# Fitting an antibody to a reductase domain

Let's begin with an arginine. It sits on a helix, the only one of its kind in a site rich in glutamates, threonines and aliphatic side chains. The site belongs to our target, the FAD-binding FR-type domain of ferredoxin–NADP reductase A from Sorangium cellulosum, and our binder is an antibody Fv.

Here is the target: PGYTEETVLEVHHWTDKLFTLKTTRSPSFRFANGQFCMMGLVVAGKPLVRAYSLASANHEETLEFFSIKVPNGPLTSRLQHIAVGETILVGKRATGTLTIG

And here is the starting design: VH: QVQLVQSGAEVKKPGASVKVSCKAFGYTFTRNSIHWVRQAPGQGLEWVGWILPEYGTTKYAQKFQGRVTMTRDTSISTAYMELSRLRSDDTAVYYCARLRRGFYFGALDVWGQGTMVTVSS VL: DIQMTQSPSSVSASVGDRVTIACRASQDTGSPLNWYQQRPGKAPQLLIYATDSLQSGVPSRFSGSGSGTDFTLTINSLQPEDFATYYCQQRDGDSTTFGGGTKLEIK

Predicted starting complex, target first:
């Protein structure tokens, strides 16, 4: 499946276990309330992605993701250190089903 | 071919301002941050700041806060760096460089040719 | 702000030699480290990104390694075109910092 590369616009750490990040949004990205999408990073040249529920409303021009900080989690151990201006991968299609890997 | 092309050399007096341009070719200008890095004669590389062209968001090194302004014109794929109240120790080659996309990179993968700014009394 | 210390500040070596250049960060930022080569009179060029990944077109005689605060660049079997200045660079939050450089000179 295809991904778009989106730019991180804001990072906010709510607690030692929770953070949000806001990113750019592809004009072609479509979702309905209650859906989620794959989001992640490139690690060692390969996508490392997980399913996320979107925290932003569908009418907004940006995407916002809510994430927990899983100890030793392959993605979140890296994602929690992301900075404004850096890149994430976002799946081109939202889904209505969360798949836990 | 991806490249960054900078404006020509400038000679300025102390107290003046200089505005250096950096035009992007061969990629979608708004997709990458543009960093500015300077190098005084015989010295190392010194980071000045970055701009995120899509929204105009900037970050400046503390040393330059209050004297540097970074802007862009997305319609002509051009970033700008303006440094005010110039001093002789601002004499340097000023480079623009594109941030490579991706979390593990943080790397500046394409550099402009550099713009020599000379500040002399 | 982190501080990046490169050592040595200069090194003299012969074609065919193996050279190791060190870069030490004042604290661990969690970020990978990048290396640049700057030939005299030219702009810097990306050499290694993400600590150990070669930029396209860079010969395999170059390698990078390290973690935490200690990183190295190794050049195996130096060639005449390798005589240049090398800089490390690391992101710290939303800013970035370069090392002071290591000048590699022909003996």
């Amino acid at each position: 499946p295809g991904y778009t590369e989106e730019t991180v616009l804001e990072v906010h750490h709510w607690t030692d276990k929770l953070f949000t990040l806001k990113t750019t949004r592809s004009p072609s990205f479509r979702f309905a309330n209650g859906q989620f999408c794959m989001m992640g990073l490139v690690v060692a040249g390969k996508p490392l992605v997980r399913a996320y529920s979107l925290a932003s409303a569908n009418h907004e021009e940006t995407l916002e993701f809510f994430s927990i900080k899983v100890p030793n989690g392959p993605l979140t151990s890296r994602l929690q250190h992301i900075a404004v201006g850096e890149t994430i991968l976002v799946g081109k299609r939202a889904t209505g089903t969360l798949t836990i890997g | 071919q991806v490249q960054l092309v900078q404006s020509g050399a400038e000679v300025k007096k102390p107290g003046a301002s200089v505005k250096v341009s950096c035009k992007a070719f061969g990629y979608t200008f708004t997709r990458n941050s543009i960093h500015w890095v300077r190098q005084a004669p015989g010295q190392g590389l010194e980071w000045v700041g970055w701009i995120l062209p899509e929204y105009g968001t900037t970050k400046y090194a503390q040393k330059f806060q209050g004297r540097v302004t970074m802007t862009r014109d997305t319609s002509i794929s051009t970033a700008y760096m303006e440094l005010s109240r110039l001093r002789s120790d601002d004499t340097a080659v000023y480079y623009c460089a594109r941030l490579r996309r991706g979390f593990y990179f943080g790397a500046l993968d394409v550099w402009g040719q550099g713009t020599m700014v000379t500040v002399s009394s | 702000d982190i501080q990046m210390t490169q050592s040595p500040s200069s090194v003299s070596a012969s074609v065919g030699d193996r050279v190791t250049i060190a870069c030490r960060a004042s604290q661990d930022t969690g970020s990978p480290l990048n290396w640049y080569q700057q030939r005299p009179g030219k702009a810097p060029q990306l050499l290694i990104y993400a600590t150990d990944s070669l930029q396209s077109g860079v010969p395999s005689r170059f390698s990078g390694s390290g973690s935490g605060t200690d990183f190295t660049l190794t050049i195996n079997s130096l060639q005449p075109e390798d005589f240049a200045t090398y800089y490390c660079q690391q992101r710290d939050g939303d800013s970035t910092t370069f090392g002071g450089g290591t000048k590699l000179e022909i003996k």

All the structures and binding outcomes here are computed, and none is measured. Binder residues carry the label VH or VL, while unlabelled residues belong to the target. Numbering runs sequentially along each chain and follows no antibody scheme.

At the start, that arginine, R78, meets VH F103 and VH Y104 of CDR-H3. VH R31 and VH R101 form salt bridges with E5, as VL R91 does with E86, and CDR-H2 lies over T7, L9 and V84.

## 1. VH L99V/Y104E

Our model estimates that VH L99V/Y104E diminishes binding. In CDR-H3, VH L99 only grazes G85, whereas VH Y104 rests against V43 and R78 and hydrogen-bonds to the arginine. You might expect glutamate to pair with R78, but the variant has no reliable pose. Losing the ring may be the cost, though we cannot separate the two replacements.

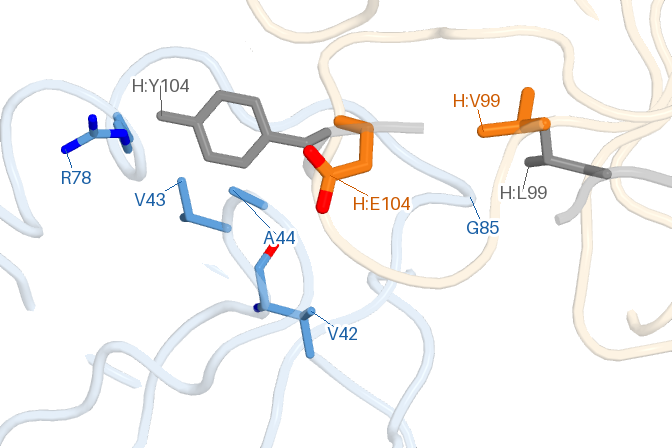
VH L99V/Y104E near V43, R78 and G85, with old side chains gray, new ones orange and target residues blue. The close-ups each come from a single predicted structure, whose polar contacts are dashed; the text goes by what most predictions agree on, which may be fewer bonds.

## 2. VH R101K

With VH R101K installed, the antibody is predicted to be an inferior binder. This CDR-H3 arginine forms a salt bridge with E5, hydrogen-bonds to T7 and the E5 backbone, and leans on T87. The lysine variant cannot be placed with confidence. Since the charge survives, the broad, hydrogen-bonding guanidinium group is probably what we miss.

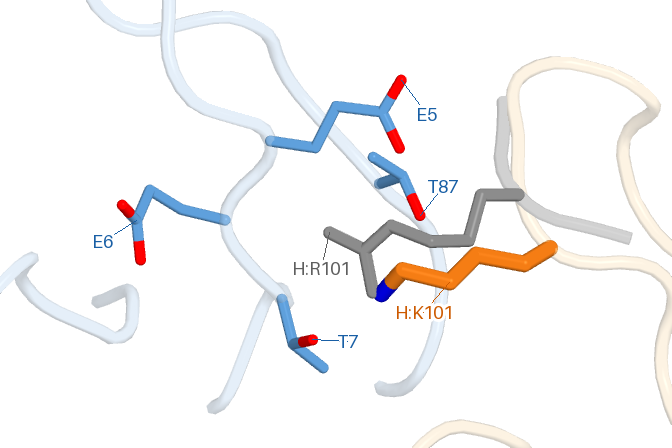
VH R101K beside E5, T7 and T87.

## 3. VH L99Y/VL R91Y

Predicted engagement of the target wanes in the VH L99Y/VL R91Y variant. VL R91, in CDR-L3, lies against A83 and pairs its charge with E86, a salt bridge tyrosine cannot make. A ring at VH 99 might also crowd G85. Without a dependable pose, both explanations remain inferences.

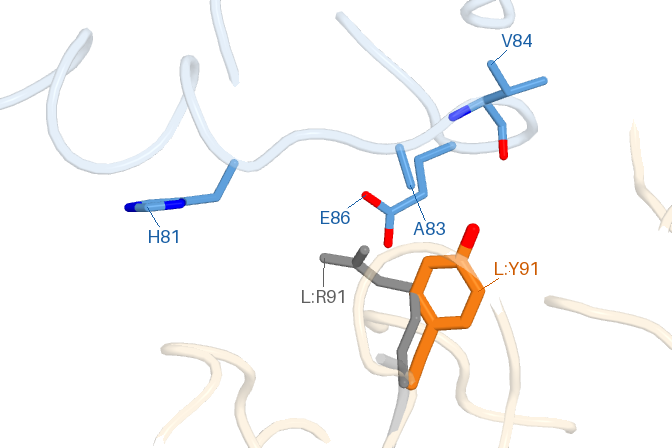
VL R91Y, laid onto the earlier design's pose, near H81, A83 and E86.

## 4. VH F103I

If we make VH F103I, binding is expected to be poorer. The phenylalanine sits against L41 and R78, and with isoleucine the model finds no convincing arrangement. Both side chains are hydrophobic, so this single replacement suggests that the ring's reach or flat shape matters.

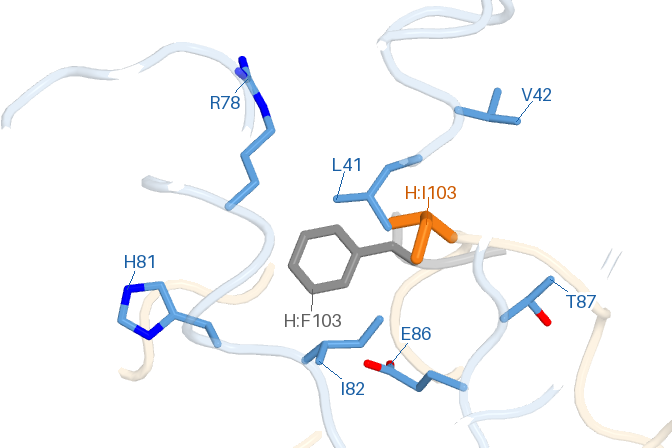
VH F103I, overlaid on the earlier pose, among L41, R78 and I82.

## 5. VH S33N/Y104L

By our model's estimate, VH S33N/Y104L boosts binding. In CDR-H1, serine scarcely reaches G85, while the longer asparagine hydrogen-bonds to the V84 backbone. Leucine gives up tyrosine's contact with V43 and hydrogen bond to R78, and nestles against L41, R78 and I82, largely nonpolar company that suits it.

Elsewhere, VH E54 gains L9, VH F103 gains T87 and I88, and VL R91 leaves A83. Either replacement could be responsible, and we carry both forward in the best design so far.

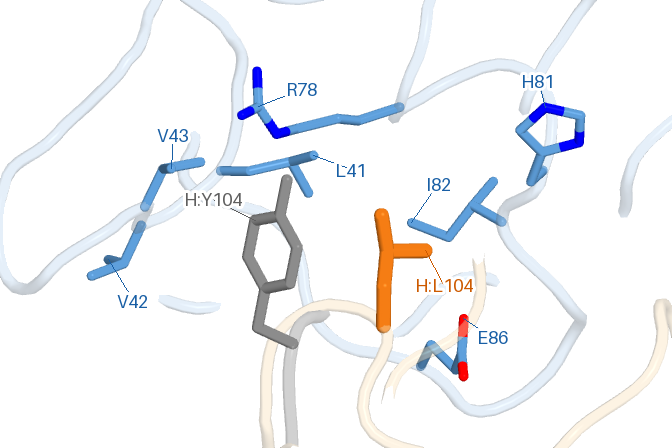
VH Y104L with L41, V43, R78 and I82.

## 6. VH L99G/F103Y

With VH L99G/F103Y in place, we predict a far inferior binder. VH F103 now lies among E5, L41, V42, T87, I88 and L89, where an added hydroxyl may be hard to accommodate. Glycine removes a side chain that brushes G85 and E86, and may loosen CDR-H3. We have no trustworthy pose to decide between these ideas.

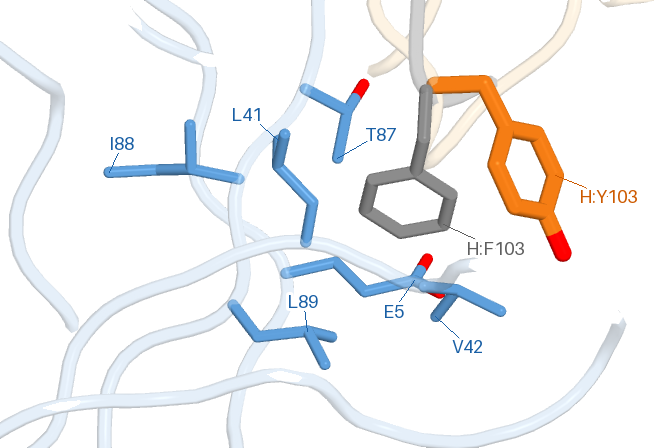
VH F103Y among L41, V42, I88 and L89.

## 7. VH F103V/L104K

Modelled engagement by the VH F103V/L104K variant falls sharply. Both original residues touch L41, and VH L104 also meets R78 and I82. The new pose is uncertain, but valine plausibly covers too little surface, while lysine would bring positive charge toward R78.

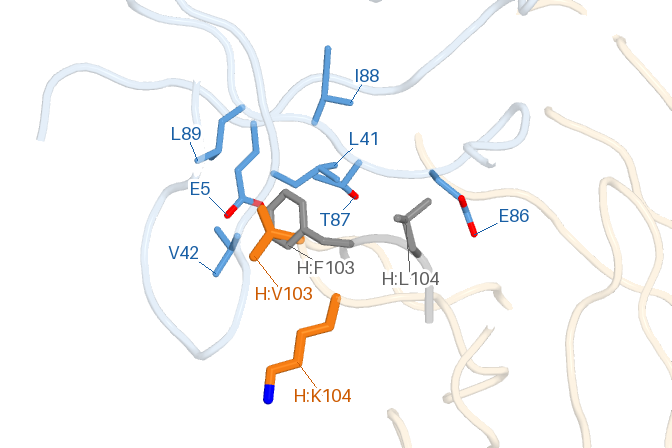
VH F103V/L104K, superimposed on the earlier pose, near L41, V42, E86 and T87.

## 8. VL D94Y

If VL D94Y is made, predicted binding is far poorer. This CDR-L3 aspartate makes only glancing contact with A83, and the tyrosine variant yields no credible complex. The contacts do not explain so large a loss.

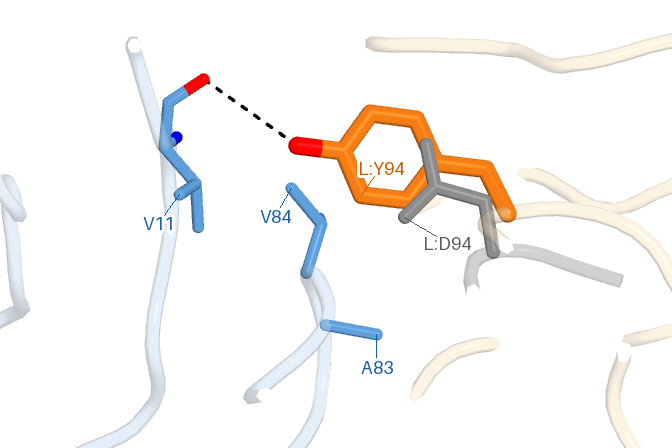
VL D94Y near V11, A83 and V84.

## 9. VH R31Q/Y55W

Our model estimates that VH R31Q/Y55W leaves binding about the same. In CDR-H1, VH 31 hydrogen-bonds to T7 through its own backbone, and glutamine preserves that bond. In CDR-H2, tryptophan stays on L9, as a large ring readily can, and trades E10 for K22. With no clear gain, we keep neither replacement.

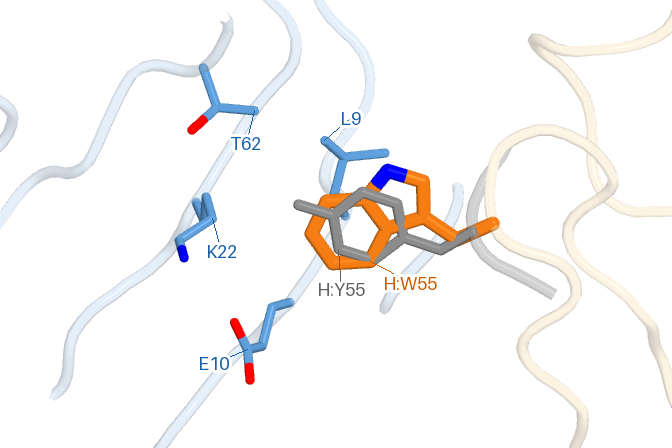
VH Y55W beside L9, E10 and K22.

## 10. VH G102P/F103Y

Carrying VH G102P/F103Y, the antibody is expected to be a much weaker binder. VH G102 hydrogen-bonds through its backbone to T87, including to that residue's own backbone. Proline lacks an amide hydrogen and restricts the loop's shape, so it could disrupt this pairing. Tyrosine again adds a hydroxyl near L41, and with the pose unresolved, either may be to blame.

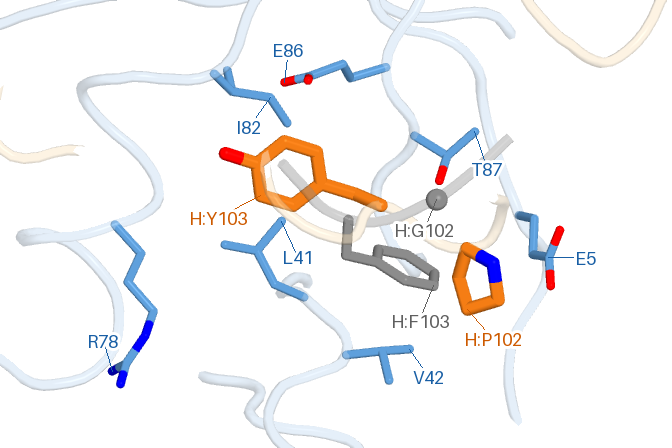
VH G102P/F103Y near L41, E86 and T87.

## 11. VH R101H/F103M

Computed engagement weakens with VH R101H/F103M. Here the arginine rests on T87, and histidine hydrogen-bonds to it instead. Methionine, however, loses the ring's broad contact around L41 and merely skims E86 and T87.

Although VH L99 settles onto G85, VH G102 loses its backbone pairing with T87, and VL R91 no longer presses against E86. The new hydrogen bond apparently cannot make up for a less well seated loop.

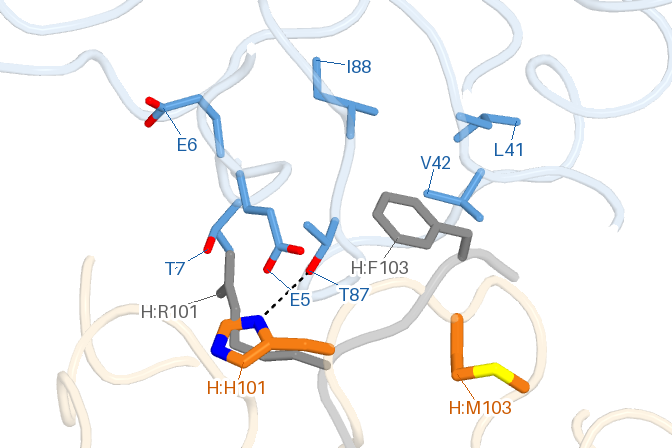
VH R101H/F103M with E5, L41 and T87.

## 12. VH E54R/Y55D

If we introduce VH E54R/Y55D, the model expects poorer binding. In CDR-H2, VH 54 moves from L9 to T24, and VH 55 gives up L9 and E10 without finding a steady partner. VH R31 also loses its bond to T7, and VH F103 shifts toward R78. Uncovering L9 is a plausible cost, as is placing aspartate near the like-charged E10.

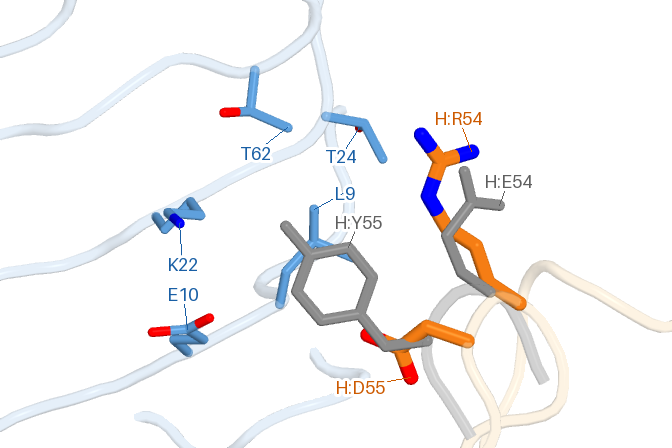
VH E54R/Y55D near L9, E10 and T24.

## 13. VH N33M/R101Q

Our model estimates that VH N33M/R101Q greatly diminishes binding. Methionine's side chain cannot donate asparagine's hydrogen bond to the V84 backbone. Glutamine replaces the arginine lying on T87, removing positive charge near E5. Both losses could matter, but there is no firm pose in which to check.

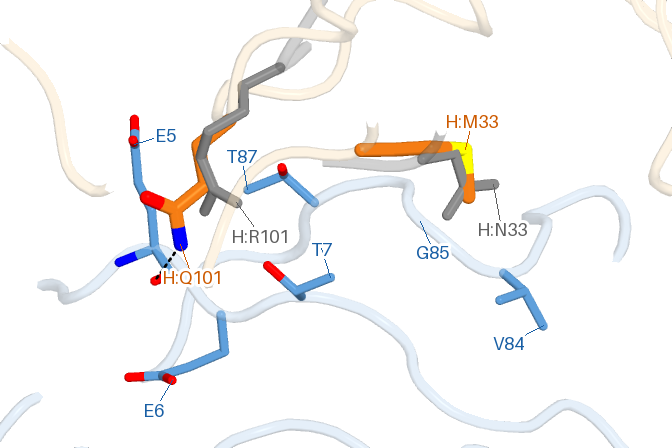
VH N33M/R101Q with E5, V84 and T87.

## 14. VH E54Y/F105Y

With VH E54Y/F105Y installed, we predict a superior binder. Tyrosine at VH 54 keeps L9 and extends to T24, exchanging a negative charge for a ring beside an acidic surface. In CDR-H3, VH 105 goes from faint contact with E86 to a hydrogen bond, made through its backbone rather than its new hydroxyl.

Meanwhile, VH L99 closes on G85, and VH F103 exchanges V42, T87 and I88 for R78 and I82. We cannot divide the credit, and both replacements join the best design so far.

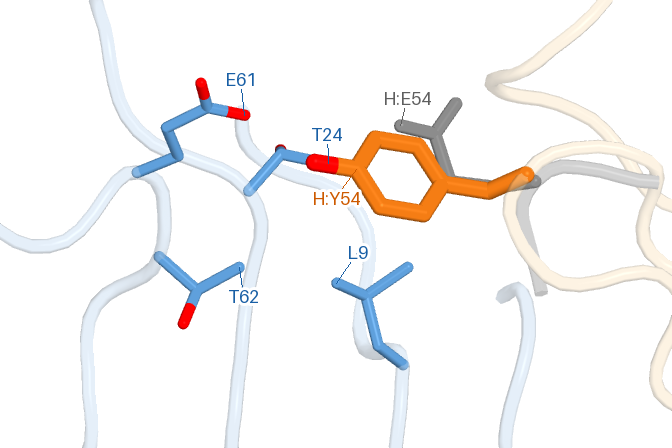
VH E54Y beside L9, T24, E61 and T62.

## 15. VL Q55E

Predicted engagement by the VL Q55E variant intensifies. Yet neither glutamine nor glutamate at this CDR-L2 position has a lasting contact with the target. What changes is CDR-H3, where the backbone hydrogen bond to E86 passes from VH Y105 to VH L104, and VH F103 leaves E86. An indirect effect on the loop is possible, but the contacts do not establish the cause. We carry this replacement forward.

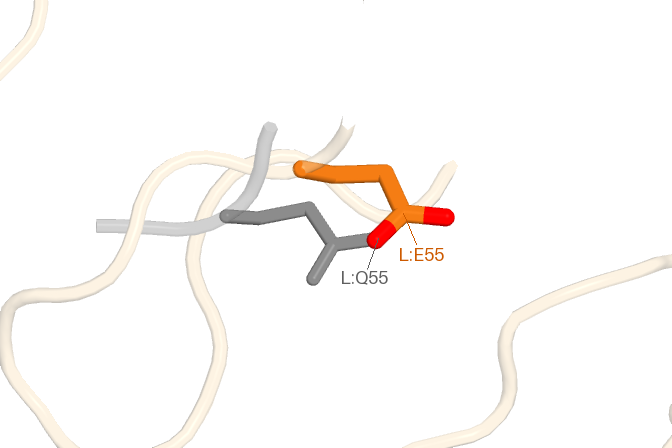
VL Q55E, with no target residue close enough to be drawn.

## 16. VH F103Y/Y105F

If VH F103Y/Y105F is made, modelled binding is poorer. The phenylalanine at VH 103 fits against L41, R78 and I82, while tyrosine hardly touches even T87. VH G102 loses its backbone pairing with T87, and the backbone bond to E86 returns from VH 104 to VH 105. A poorly tolerated hydroxyl at VH 103 would fit the earlier tyrosine variants, though none tests it alone.

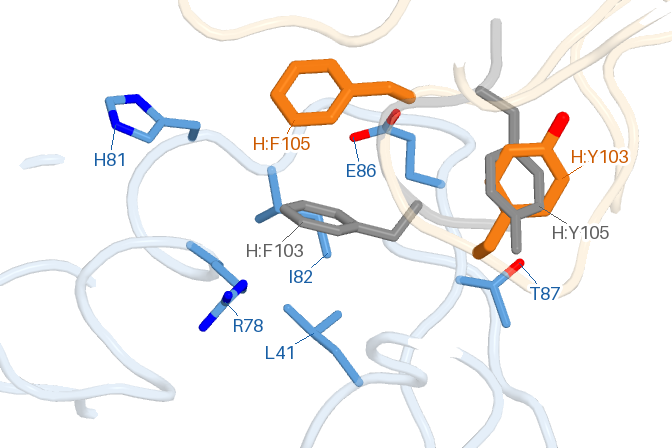
VH F103Y/Y105F among L41, R78, I82, E86 and T87.

## 17. VH F103V/L104R

In our model, VH F103V/L104R reduces binding. Valine keeps L41 and picks up T87, but loses the ring's contacts with R78 and I82. Arginine preserves leucine's backbone hydrogen bond to E86. The smaller side chain at VH 103 seems a likely cause, and added charge near R78 may contribute.

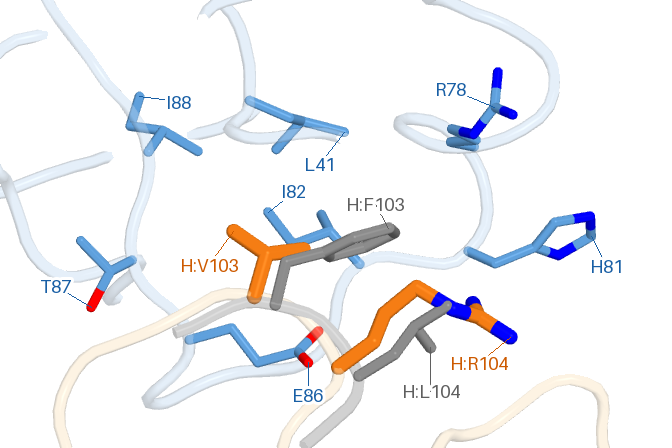
VH F103V/L104R near L41, R78, I82 and E86.

## 18. VH L52Y/VL R91K

With VH L52Y/VL R91K in place, the prediction is an inferior binder. Locally, little looks amiss. In CDR-H2, tyrosine keeps leucine's contacts with T7, L9 and V84 and adds G85. Lysine retains arginine's salt bridge with E86 and hydrogen bond to the H81 backbone.

Farther away, VH T57 and VH F103 gain contacts, but VH R31 loses its salt bridge with E6 and bond to T7, and VH Y54 leaves T24. Perhaps the larger ring shifts its neighbours, although the lysine may share the blame.

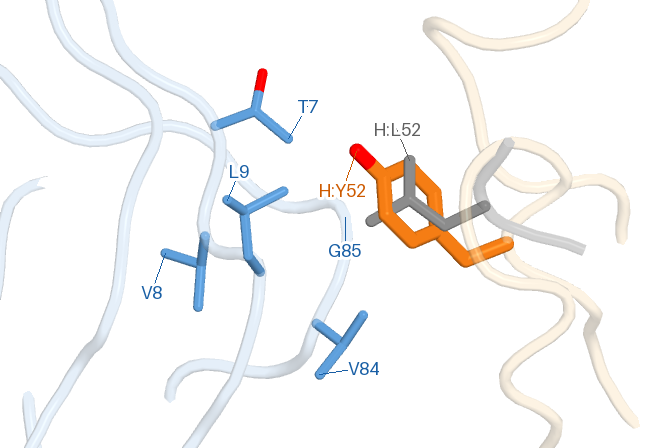
VH L52Y against T7, L9, V84 and G85.

## What this target wants

The best design overall is variant 15, which combines VH S33N/E54Y/Y104L/F105Y with VL Q55E. It is predicted to bind far better than the starting design, and its interface is modelled with moderate confidence.

Here is its sequence: VH: QVQLVQSGAEVKKPGASVKVSCKAFGYTFTRNNIHWVRQAPGQGLEWVGWILPYYGTTKYAQKFQGRVTMTRDTSISTAYMELSRLRSDDTAVYYCARLRRGFLYGALDVWGQGTMVTVSS VL: DIQMTQSPSSVSASVGDRVTIACRASQDTGSPLNWYQQRPGKAPQLLIYATDSLESGVPSRFSGSGSGTDFTLTINSLQPEDFATYYCQQRDGDSTTFGGGTKLEIK

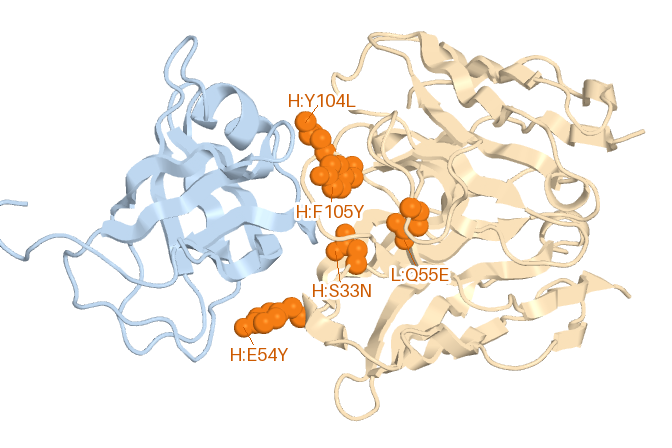
The whole final complex, with the target pale blue, the binder pale orange and side chains that differ from the start as orange spheres.

So what do the predictions favor? In CDR-H3, they favor arginine at VH 101 for E5 and T7, glycine at VH 102 for backbone pairing with T87, and phenylalanine at VH 103 against L41, R78 and I82. Leucine suits VH 104, where every charged replacement belongs to a variant with weaker predicted binding.

Around that loop, they favor hydrophobic and aromatic cover, with VH W50 and VH L52 on V84, and VH L52, VH Y54 and VH Y55 on L9. Polar partners complete the fit: VH N33 for the V84 backbone and VL R91 for E86. They also prefer acidic residues at VL 55 and VL 94, for reasons the contacts leave open.

The clearest things to avoid come from single replacements: lysine at VH 101, isoleucine at VH 103 and tyrosine at VL 94. Paired replacements add less certain warnings against proline at VH 102, other substitutes for VH F103, and uncovering L9. For this target, the predictions favor matching a side chain's shape and hydrogen bonding as well as its charge or hydrophobicity.